Our target is a site-specific integrase from Bacteroidales, or possibly one domain of it. The site we are looking at spans several helices and their neighbouring loops, and it mixes hydrophobic side chains with polar and charged ones.

Here is the target sequence: MSTTISVVCYKSKVLKNNESPLMLRICKDGKRKYESIGISILPSLWDFKQNKPTRKCPNKEYIERLIAEKVKVYTDKVIEFKSQEKEFTATSLMEKVNKPVKRKTVQEVFNQYIQELESANRLRYADMYKCTMHSLIKFNKHLDIPFSDMDTIWLKRYGQS

And here is the starting design, an 80-residue minibinder: MKKEKKEISAELADAVQMLRILENVEEYADEKIRKLRKDGDDKRYLKYKKKRAVFKVMIKLLKLFIKELEEEEEEEEEEE

Predicted starting complex, target first:
């Protein structure tokens, strides 16, 4: 078990309403990373041995559902990384969850810069980018791929085509 | 002597890596073109010259994209 994901009550921090924030905790390779899950609880209503609300917590089921949902998001990302044999740290895992990279595709970046050049009336430069884009599309059929797909092997294949 | 370097996103780091790959491929293509001209293989020479022109444009495009990503990260830091 190299990665553990849990929610804890951060009792050392006390908010104005006397509650303490609930924090998601990632432990990997002896390192820990914390993030607020956006809710707080009175420490007297938290079972620190089991890391869950006590039976007397009035919103117990709601809080447990929020915890389960947050843990599931991170657990699913860990499974995704392992299925891709991708290395990660507690920090990079948290970054990937909180800033899911909606990576612009190669096509989108071409379209963006062509549009900018056309808007600036730089039509010769826009045509240069269009010609390049069409050559790549002729080879690959489409450019709805991230730039990371254009690795050394891909580029060698393109160059020999 | 490790300084703080954890200020760039994964997307920016990947783009910089790709730029490095493209620059190496362009350099290899230049050597290949010189050999094809020397060997008199005009058909392959012209084909590779067109491919090198594509690589040059891709490098320009990627540099513009990297600059945009760097500016976006600076704006995020200023929102604190």
């Amino acid at each position: 078990m190299s990665t553990t994901i849990s929610v804890v009550c951060y009792k050392s921090k006390v908010l104005k309403n006397n509650e303490s924030p609930l924090m998601l905790r990632i432990c990997k390779d002896g390192k820990r990373k914390y993030e607020s899950i956006g809710i707080s609880i009175l420490p007297s209503l938290w079972d620190f041995k089991q890391n869950k609300p006590t039976r007397k917590c009035p919103n117990k089921e709601y809080i447990e559902r929020l915890i389960a949902e947050k843990v599931k998001v991170y657990t699913d990302k860990v499974i995704e990384f392992k299925s891709q044999e991708k290395e990660f740290t507690a920090t990079s895992l948290m970054e990937k969850v909180n800033k899911p990279v909606k990576r612009k595709t190669v096509q989108e970046v071409f379209n963006q810069y062509i549009q900018e050049l056309e808007s600036a009336n730089r039509l010769r430069y826009a045509d240069m980018y269009k010609c390049t884009m069409h050559s790549l599309i002729k080879f690959n059929k489409h450019l709805d791929i991230p730039f990371s797909d254009m690795d050394t092997i891909w580029l060698k294949r393109y160059g020999q085509s | 002597m490790k300084k703080e370097k954890k200020e760039i996103s994964a997307e920016l780091a990947d783009a910089v890596q790709m730029l490095r790959i493209l620059e190496n491929v362009e350099e290899y293509a230049d050597e290949k073109i010189r050999k094809l001209r020397k060997d008199g293989d005009d058909k392959r020479y012209l084909k590779y010259k067109k491919k090198r022109a594509v690589f040059k444009v891709m490098i320009k495009l990627l540099k513009l994209f990297i600059k945009e990503l760097e500016e976006e990260e600076e704006e995020e830091e200023e929102e604190e």

The binder meets the site with two helices. The first lies against the target's R103, M150, T152 and L155, while the second runs from the target's Y158 past Y129 to Y113 and K104. All the structures and binding effects we will discuss are predicted by computer, with none measured at the bench. Each variant mutates the template, meaning the best binder so far.

## Variant 1: V57P

We begin in the binder's second helix, where V57 rests against the target's M128, Y129 and T132. With proline here, the variant comes out behind in the prediction. P57 no longer reaches M128, and farther along, the binder's K47 and F55 lose contact with the target's Q160 and Y158, respectively. Proline cannot donate a backbone hydrogen bond, so it probably disturbs the helix that presents these residues.

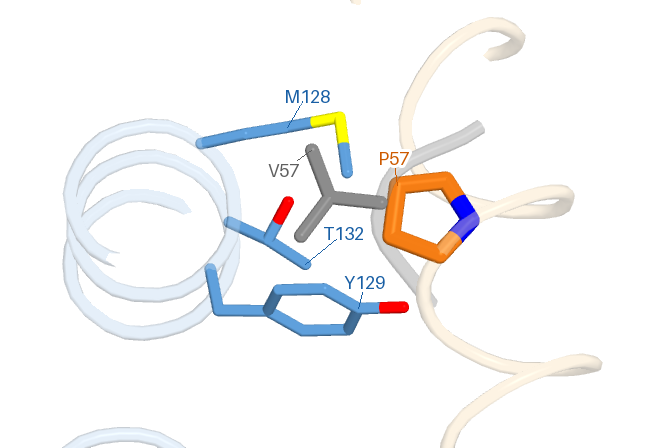
V57P beside the target's M128, Y129 and T132, with the old side chain in gray, the new one in orange and target residues in blue. These views use one predicted model apiece and draw its polar contacts as dashes; the discussion ignores those that don't recur across predictions.

## Variant 2: K51E

Next is a charge reversal on the same helix. The binder's K51 lies along the target's Y158 and G159, hydrogen bonding to S161 and the backbone of Y158. The prediction puts K51E behind the template. The binder shifts, and glutamate retains only the contact with G159. Lysine can donate hydrogen bonds to backbone carbonyls and a carboxylate cannot, which likely explains the loss.

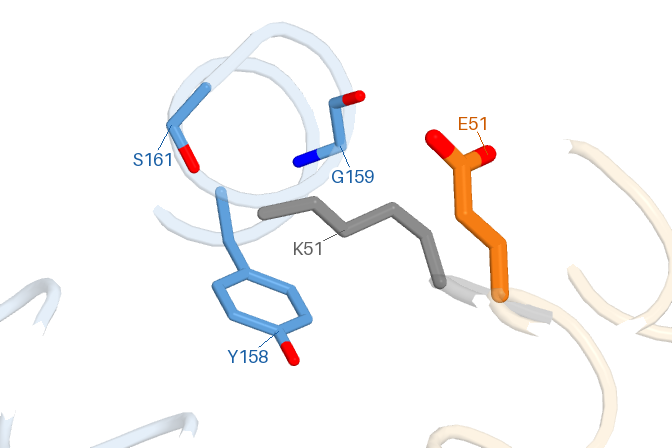
K51E with the target's Y158, G159 and S161.

## Variant 3: K47I and L61E

Now we have two mutations together. The binder's K47 hydrogen bonds to the target backbone at Q160 and S161, while its L61 nestles among the target's V109, F110, Y113 and Y129. This pair comes out far behind, and the binder can no longer be placed reliably. Burying a charge at position 61 is a plausible cause, though we cannot separate it from the effect of K47I.

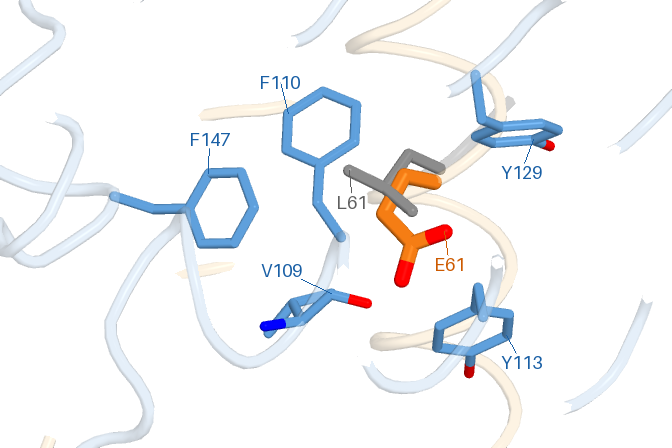
L61E among the target's V109, F110, Y113, Y129 and F147, with the variant laid onto the earlier design's pose.

## Variant 4: F55Q

The binder's F55, also in the second helix, leans on the target's Y158. Exchange it for glutamine and the design falls far behind in the prediction. No dependable bound arrangement emerges, so we have no new contacts to inspect. Presumably a polar amide is a poor substitute for one aromatic ring meeting another.

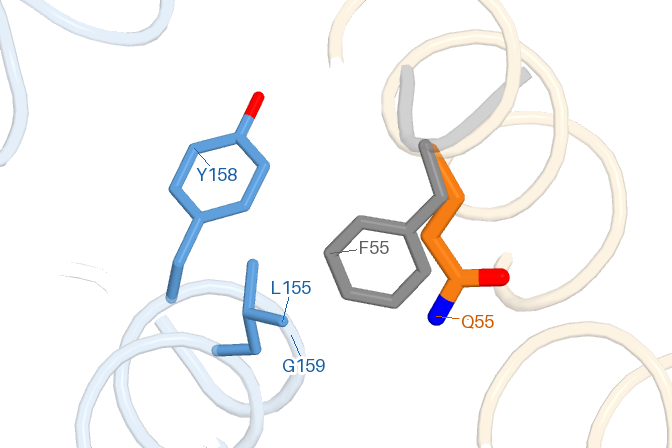
F55Q near the target's L155, Y158 and G159.

## Variant 5: D14F and L61Q

In the binder's first helix, D14 forms a salt bridge with the target's R103. It becomes phenylalanine, while L61, surrounded by the target's V109, F110, Y113 and Y129, becomes glutamine. The variant comes out far behind, with its position on the target uncertain. Even a neutral polar group may be unwelcome in that hydrophobic pocket, but removing the salt bridge could also contribute.

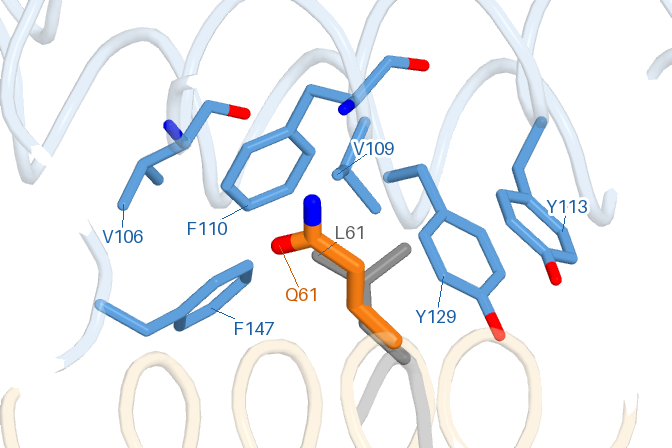
L61Q with the target's V109, F110, Y113, Y129 and F147, the variant superimposed on the earlier design's pose.

## Variant 6: E68Q

Toward the end of the second helix, the binder's E68 makes a salt bridge with the target's K104 and hydrogen bonds to its Q112 and Y113. Glutamine keeps the shape and removes the charge. It comes out ahead in the prediction, so E68Q enters the template.

The hydrogen bonds survive and the salt bridge goes, so the contacts alone do not explain the gain. One possibility is that a neutral residue eases repulsion within the binder's glutamate-rich tail.

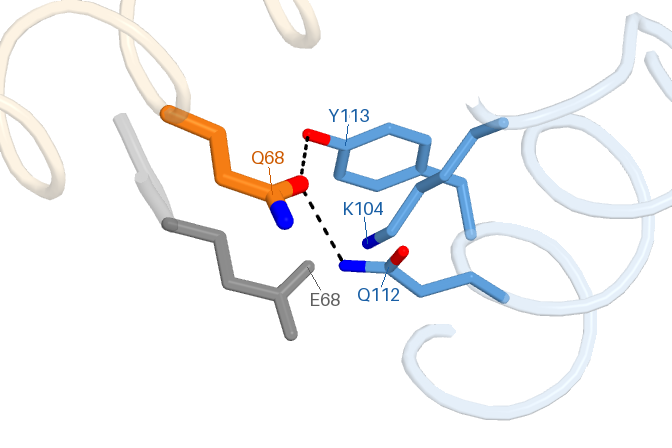
E68Q alongside the target's K104, Q112 and Y113.

## Variant 7: V25Y

Back on the first helix, V25 touches the target's L155, and we replace it with the much larger tyrosine. In the prediction, this lands far behind the template. Y25 now contacts the target's K156 instead. The ring seems too bulky to occupy the space where valine fits.

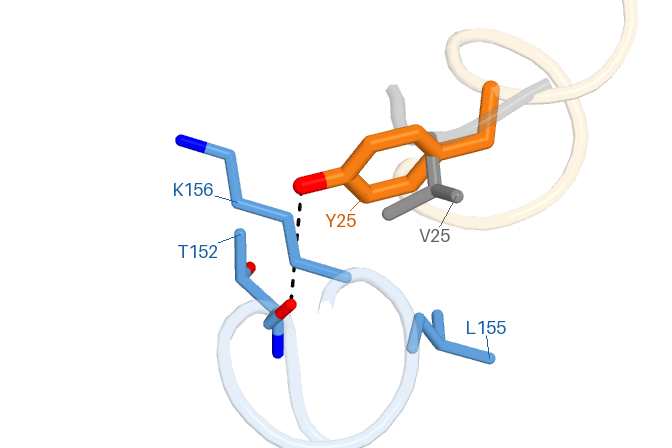
V25Y next to the target's T152, L155 and K156.

## Variant 8: K3Y

K3 sits in a loop near the binder's N terminus and has no consistent contact with the target. With tyrosine there, the design comes out about level. Y3 finds no lasting partner either, which probably explains why the change matters so little. The template keeps its lysine.

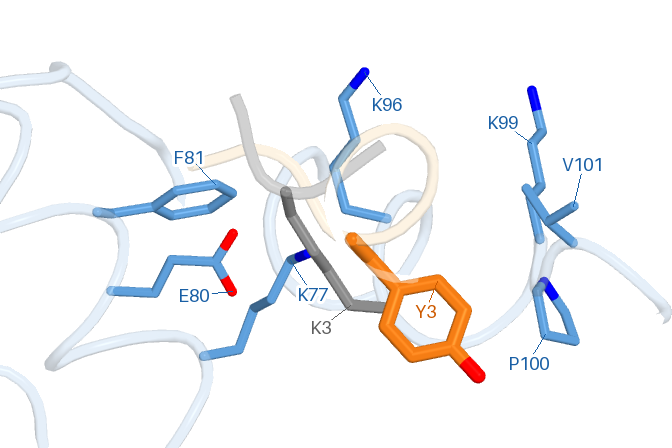
K3Y, with target residues including K77, E80, F81 and P100.

## Variant 9: D14K and V57I

Here the binder's D14, partner of the target's R103, turns positive. At the same time V57, against the target's M128, Y129 and T132, grows by one carbon. Together they come out behind in the prediction.

I57 keeps the same neighbours, but K14 has no stable partner, and the binder's E11 loses a hydrogen bond to the backbone of the target's K104. Repulsion between lysine and R103 is a reasonable guess, although the extra bulk at position 57 may share the blame.

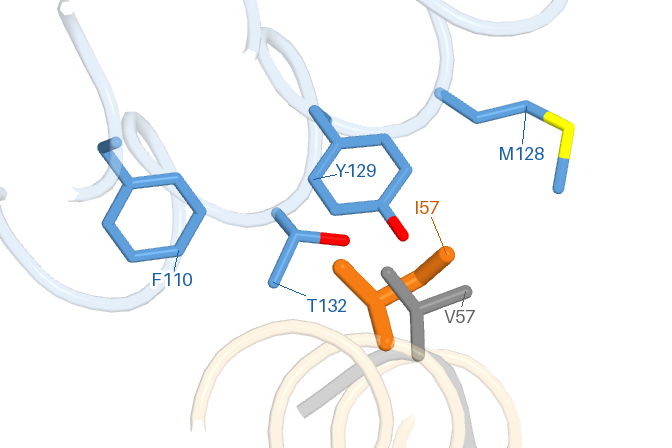
V57I against the target's F110, M128, Y129 and T132.

## Variant 10: I21L

I21, in the binder's first helix, rests on the target's T152. Leucine is the same size with a different branch point. The prediction has it roughly even with the template, so isoleucine stays. L21 only grazes the target's M150, D151, T152 and L155, suggesting that the exact shape here is not critical.

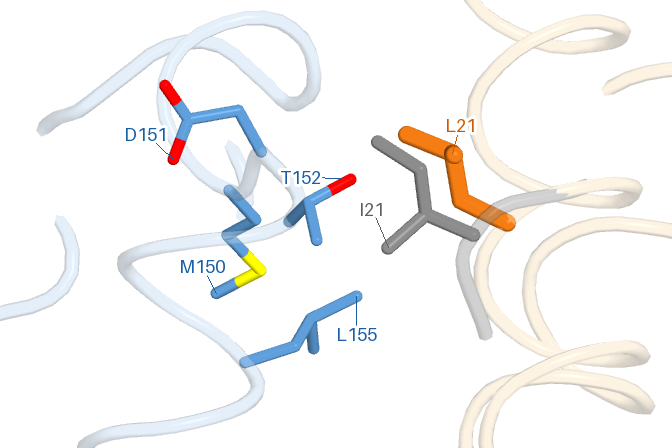
I21L near the target's M150, D151, T152 and L155.

## Variant 11: L61M

We return to the binder's L61, in the pocket lined by the target's V109, F110, Y113 and Y129, this time with methionine alone. It comes out behind in the prediction.

M61 keeps those neighbours and adds the target's F147, but the binder moves. Among other rearrangements, its E11 replaces D14 as the partner of the target's R103, and its V25 leaves the target's L155. Hydrophobicity alone is apparently insufficient, and the pocket may prefer leucine's compact, branched shape.

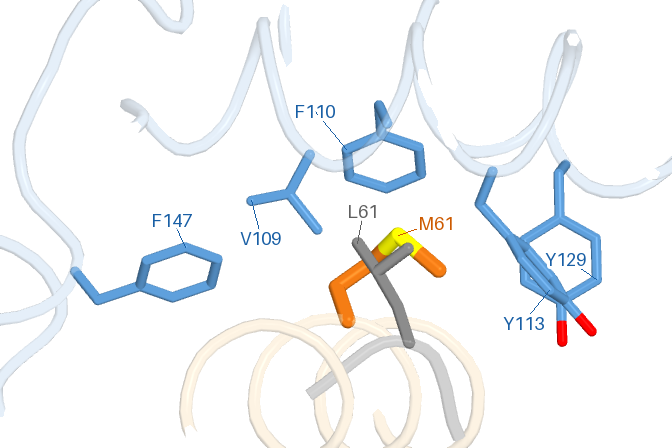
L61M among the target's V109, F110, Y113, Y129 and F147.

## Variant 12: F65Y

One helical turn along, the binder's F65 lies against the target's K104, V109 and F147. Tyrosine adds just a hydroxyl, and the variant comes out behind. The ring has the same neighbours, yet the binder shifts and its E11 loses the hydrogen bond to the target's K104 backbone. The hydroxyl may be hard to accommodate in these largely nonpolar surroundings.

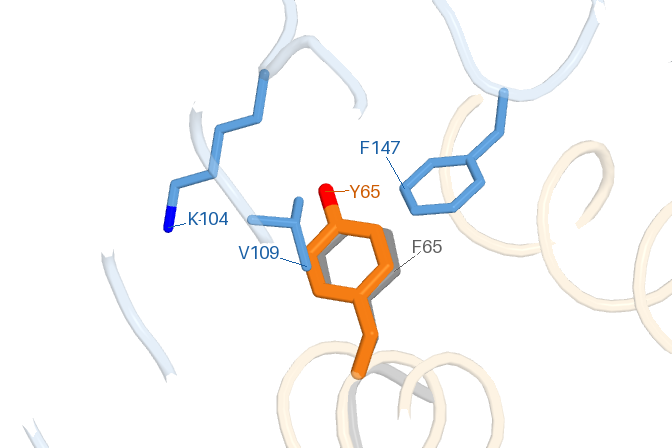
F65Y with the target's K104, V109 and F147, the old binder laid onto the new pose.

## Variant 13: L64Y

Next door, the binder's L64 touches the target's Y113 and hydrogen bonds to it through its own backbone. What does tyrosine do here? It comes out ahead in the prediction, and L64Y joins E68Q in the template.

Y64 spreads across the target's V109, Q112 and Y113 and hydrogen bonds to Q112 and E116. The binder's L61 also reaches the target's F147, although Q68 gives up its bond to the target's Y113. Tyrosine probably suits this spot because it offers both a surface for the ring and polar partners for the hydroxyl.

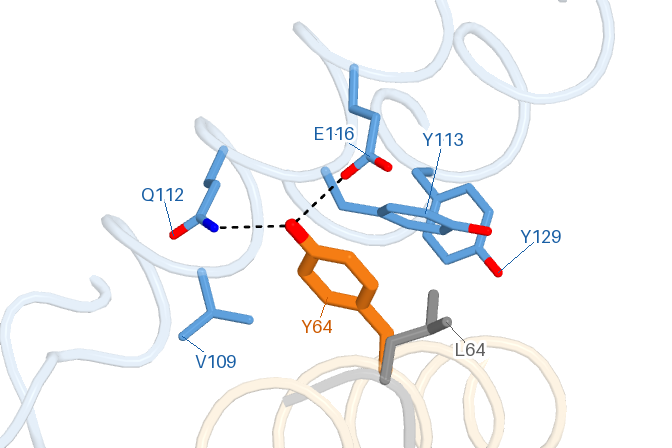
L64Y beside the target's V109, Q112, Y113, E116 and Y129.

## Variant 14: Y64N

Now that tyrosine, with its contacts to the target's V109, Q112, Y113 and E116, becomes asparagine. The prediction places this variant behind the template. N64 touches only Y113, and the hydrogen bonds disappear. Asparagine can form such bonds, but it seems to lack the reach and the broad surface needed here. We keep Y64.

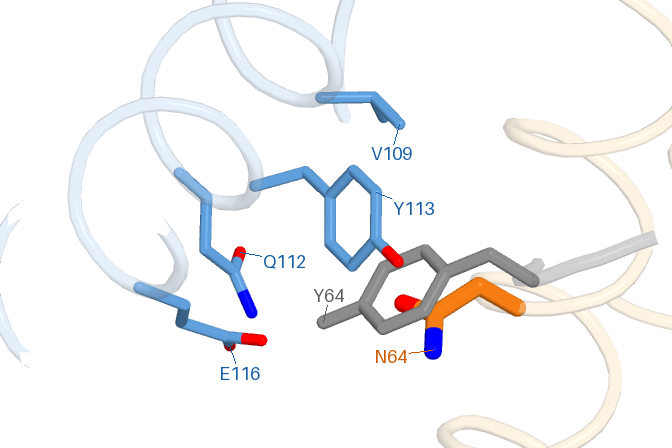
Y64N with the target's V109, Q112, Y113 and E116.

## Variant 15: F55N

We revisit the binder's F55, against the target's Y158, with asparagine. This design comes out behind in the prediction. N55 makes no persistent contact, the binder shifts, and its V54 and M58 both leave the target's L136. Taken with the glutamine result, this suggests that the ring helps seat the helix in a way that an amide cannot.

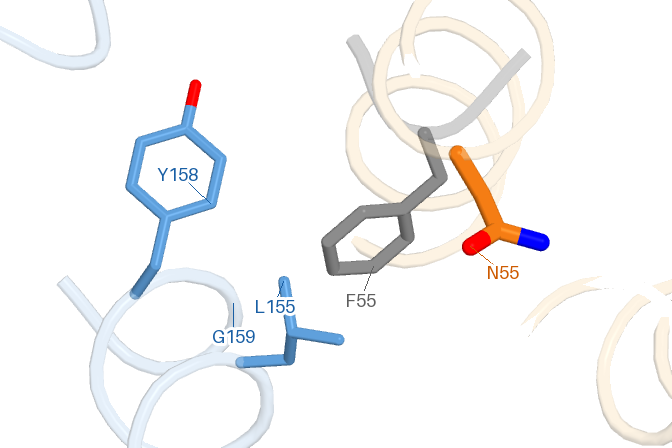
F55N near the target's L155, Y158 and G159.

## Variant 16: M18A and K47F

This variant changes both binder helices. M18, which touches the target's M150 and L155, shrinks to alanine. K47, which hydrogen bonds to the target backbone at Q160 and S161, becomes phenylalanine. The pair comes out ahead in the prediction, and the template takes both.

A18 now contacts the target's F147, the binder's I21 picks up the target's D151, and F47 lies against Q160 and S161. Meanwhile the binder's V54 loses the target's L136. Alanine may let the first helix settle closer, and the ring may usefully replace exposed hydrogen bonds. Neither mutation appears alone, so we cannot assign the credit.

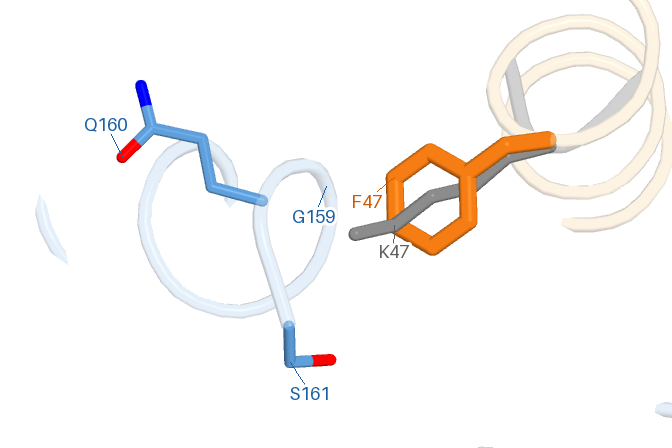
K47F beside the target's G159, Q160 and S161, with the old binder superimposed on the new pose.

That brings us to the best design, which carries M18A, K47F, L64Y and E68Q. It comes out far ahead of the starting design in the prediction, and its interface is modelled with confidence.

Here is its sequence: MKKEKKEISAELADAVQALRILENVEEYADEKIRKLRKDGDDKRYLFYKKKRAVFKVMIKLLKYFIKQLEEEEEEEEEEE

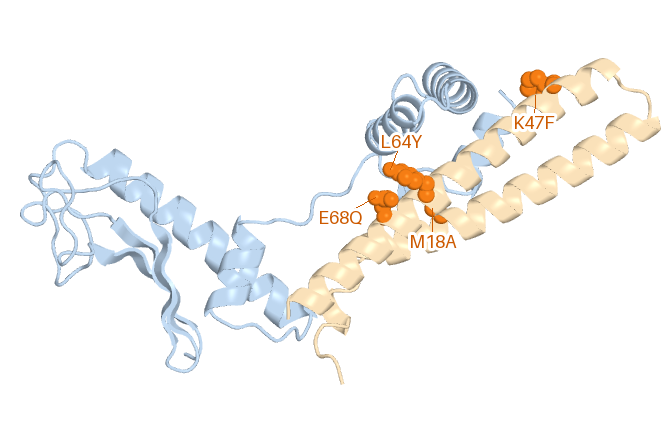
The whole final complex, with the target in pale blue, the binder in pale orange and the side chains that differ from the start as orange spheres.

So what does this target want from a binder? The predictions favor a hydrophobic face along the second helix, formed by V54, F55, V57, M58, L61, L62 and F65. The clearest preferences are leucine at 61 for the pocket around the target's F110, phenylalanine at 55 against the target's Y158, and phenylalanine at 65 beside the target's F147.

Around that face, they favor lysine at binder position 51 to bond with the target backbone, tyrosine at 64 to reach the target's Q112 and E116, and neutral glutamine at 68. Alanine at 18 and phenylalanine at 47 are favored as a pair. On the first helix, position 25 prefers compact valine, 21 accepts isoleucine or leucine, and aspartate at 14 seems worth keeping opposite the target's R103, though it is never changed alone.

For predicted binding, the things to avoid in the binder are proline at 57, a negative charge at 51, a large ring at 25, a short amide at 64, and polar groups at 55, 65 and probably 61.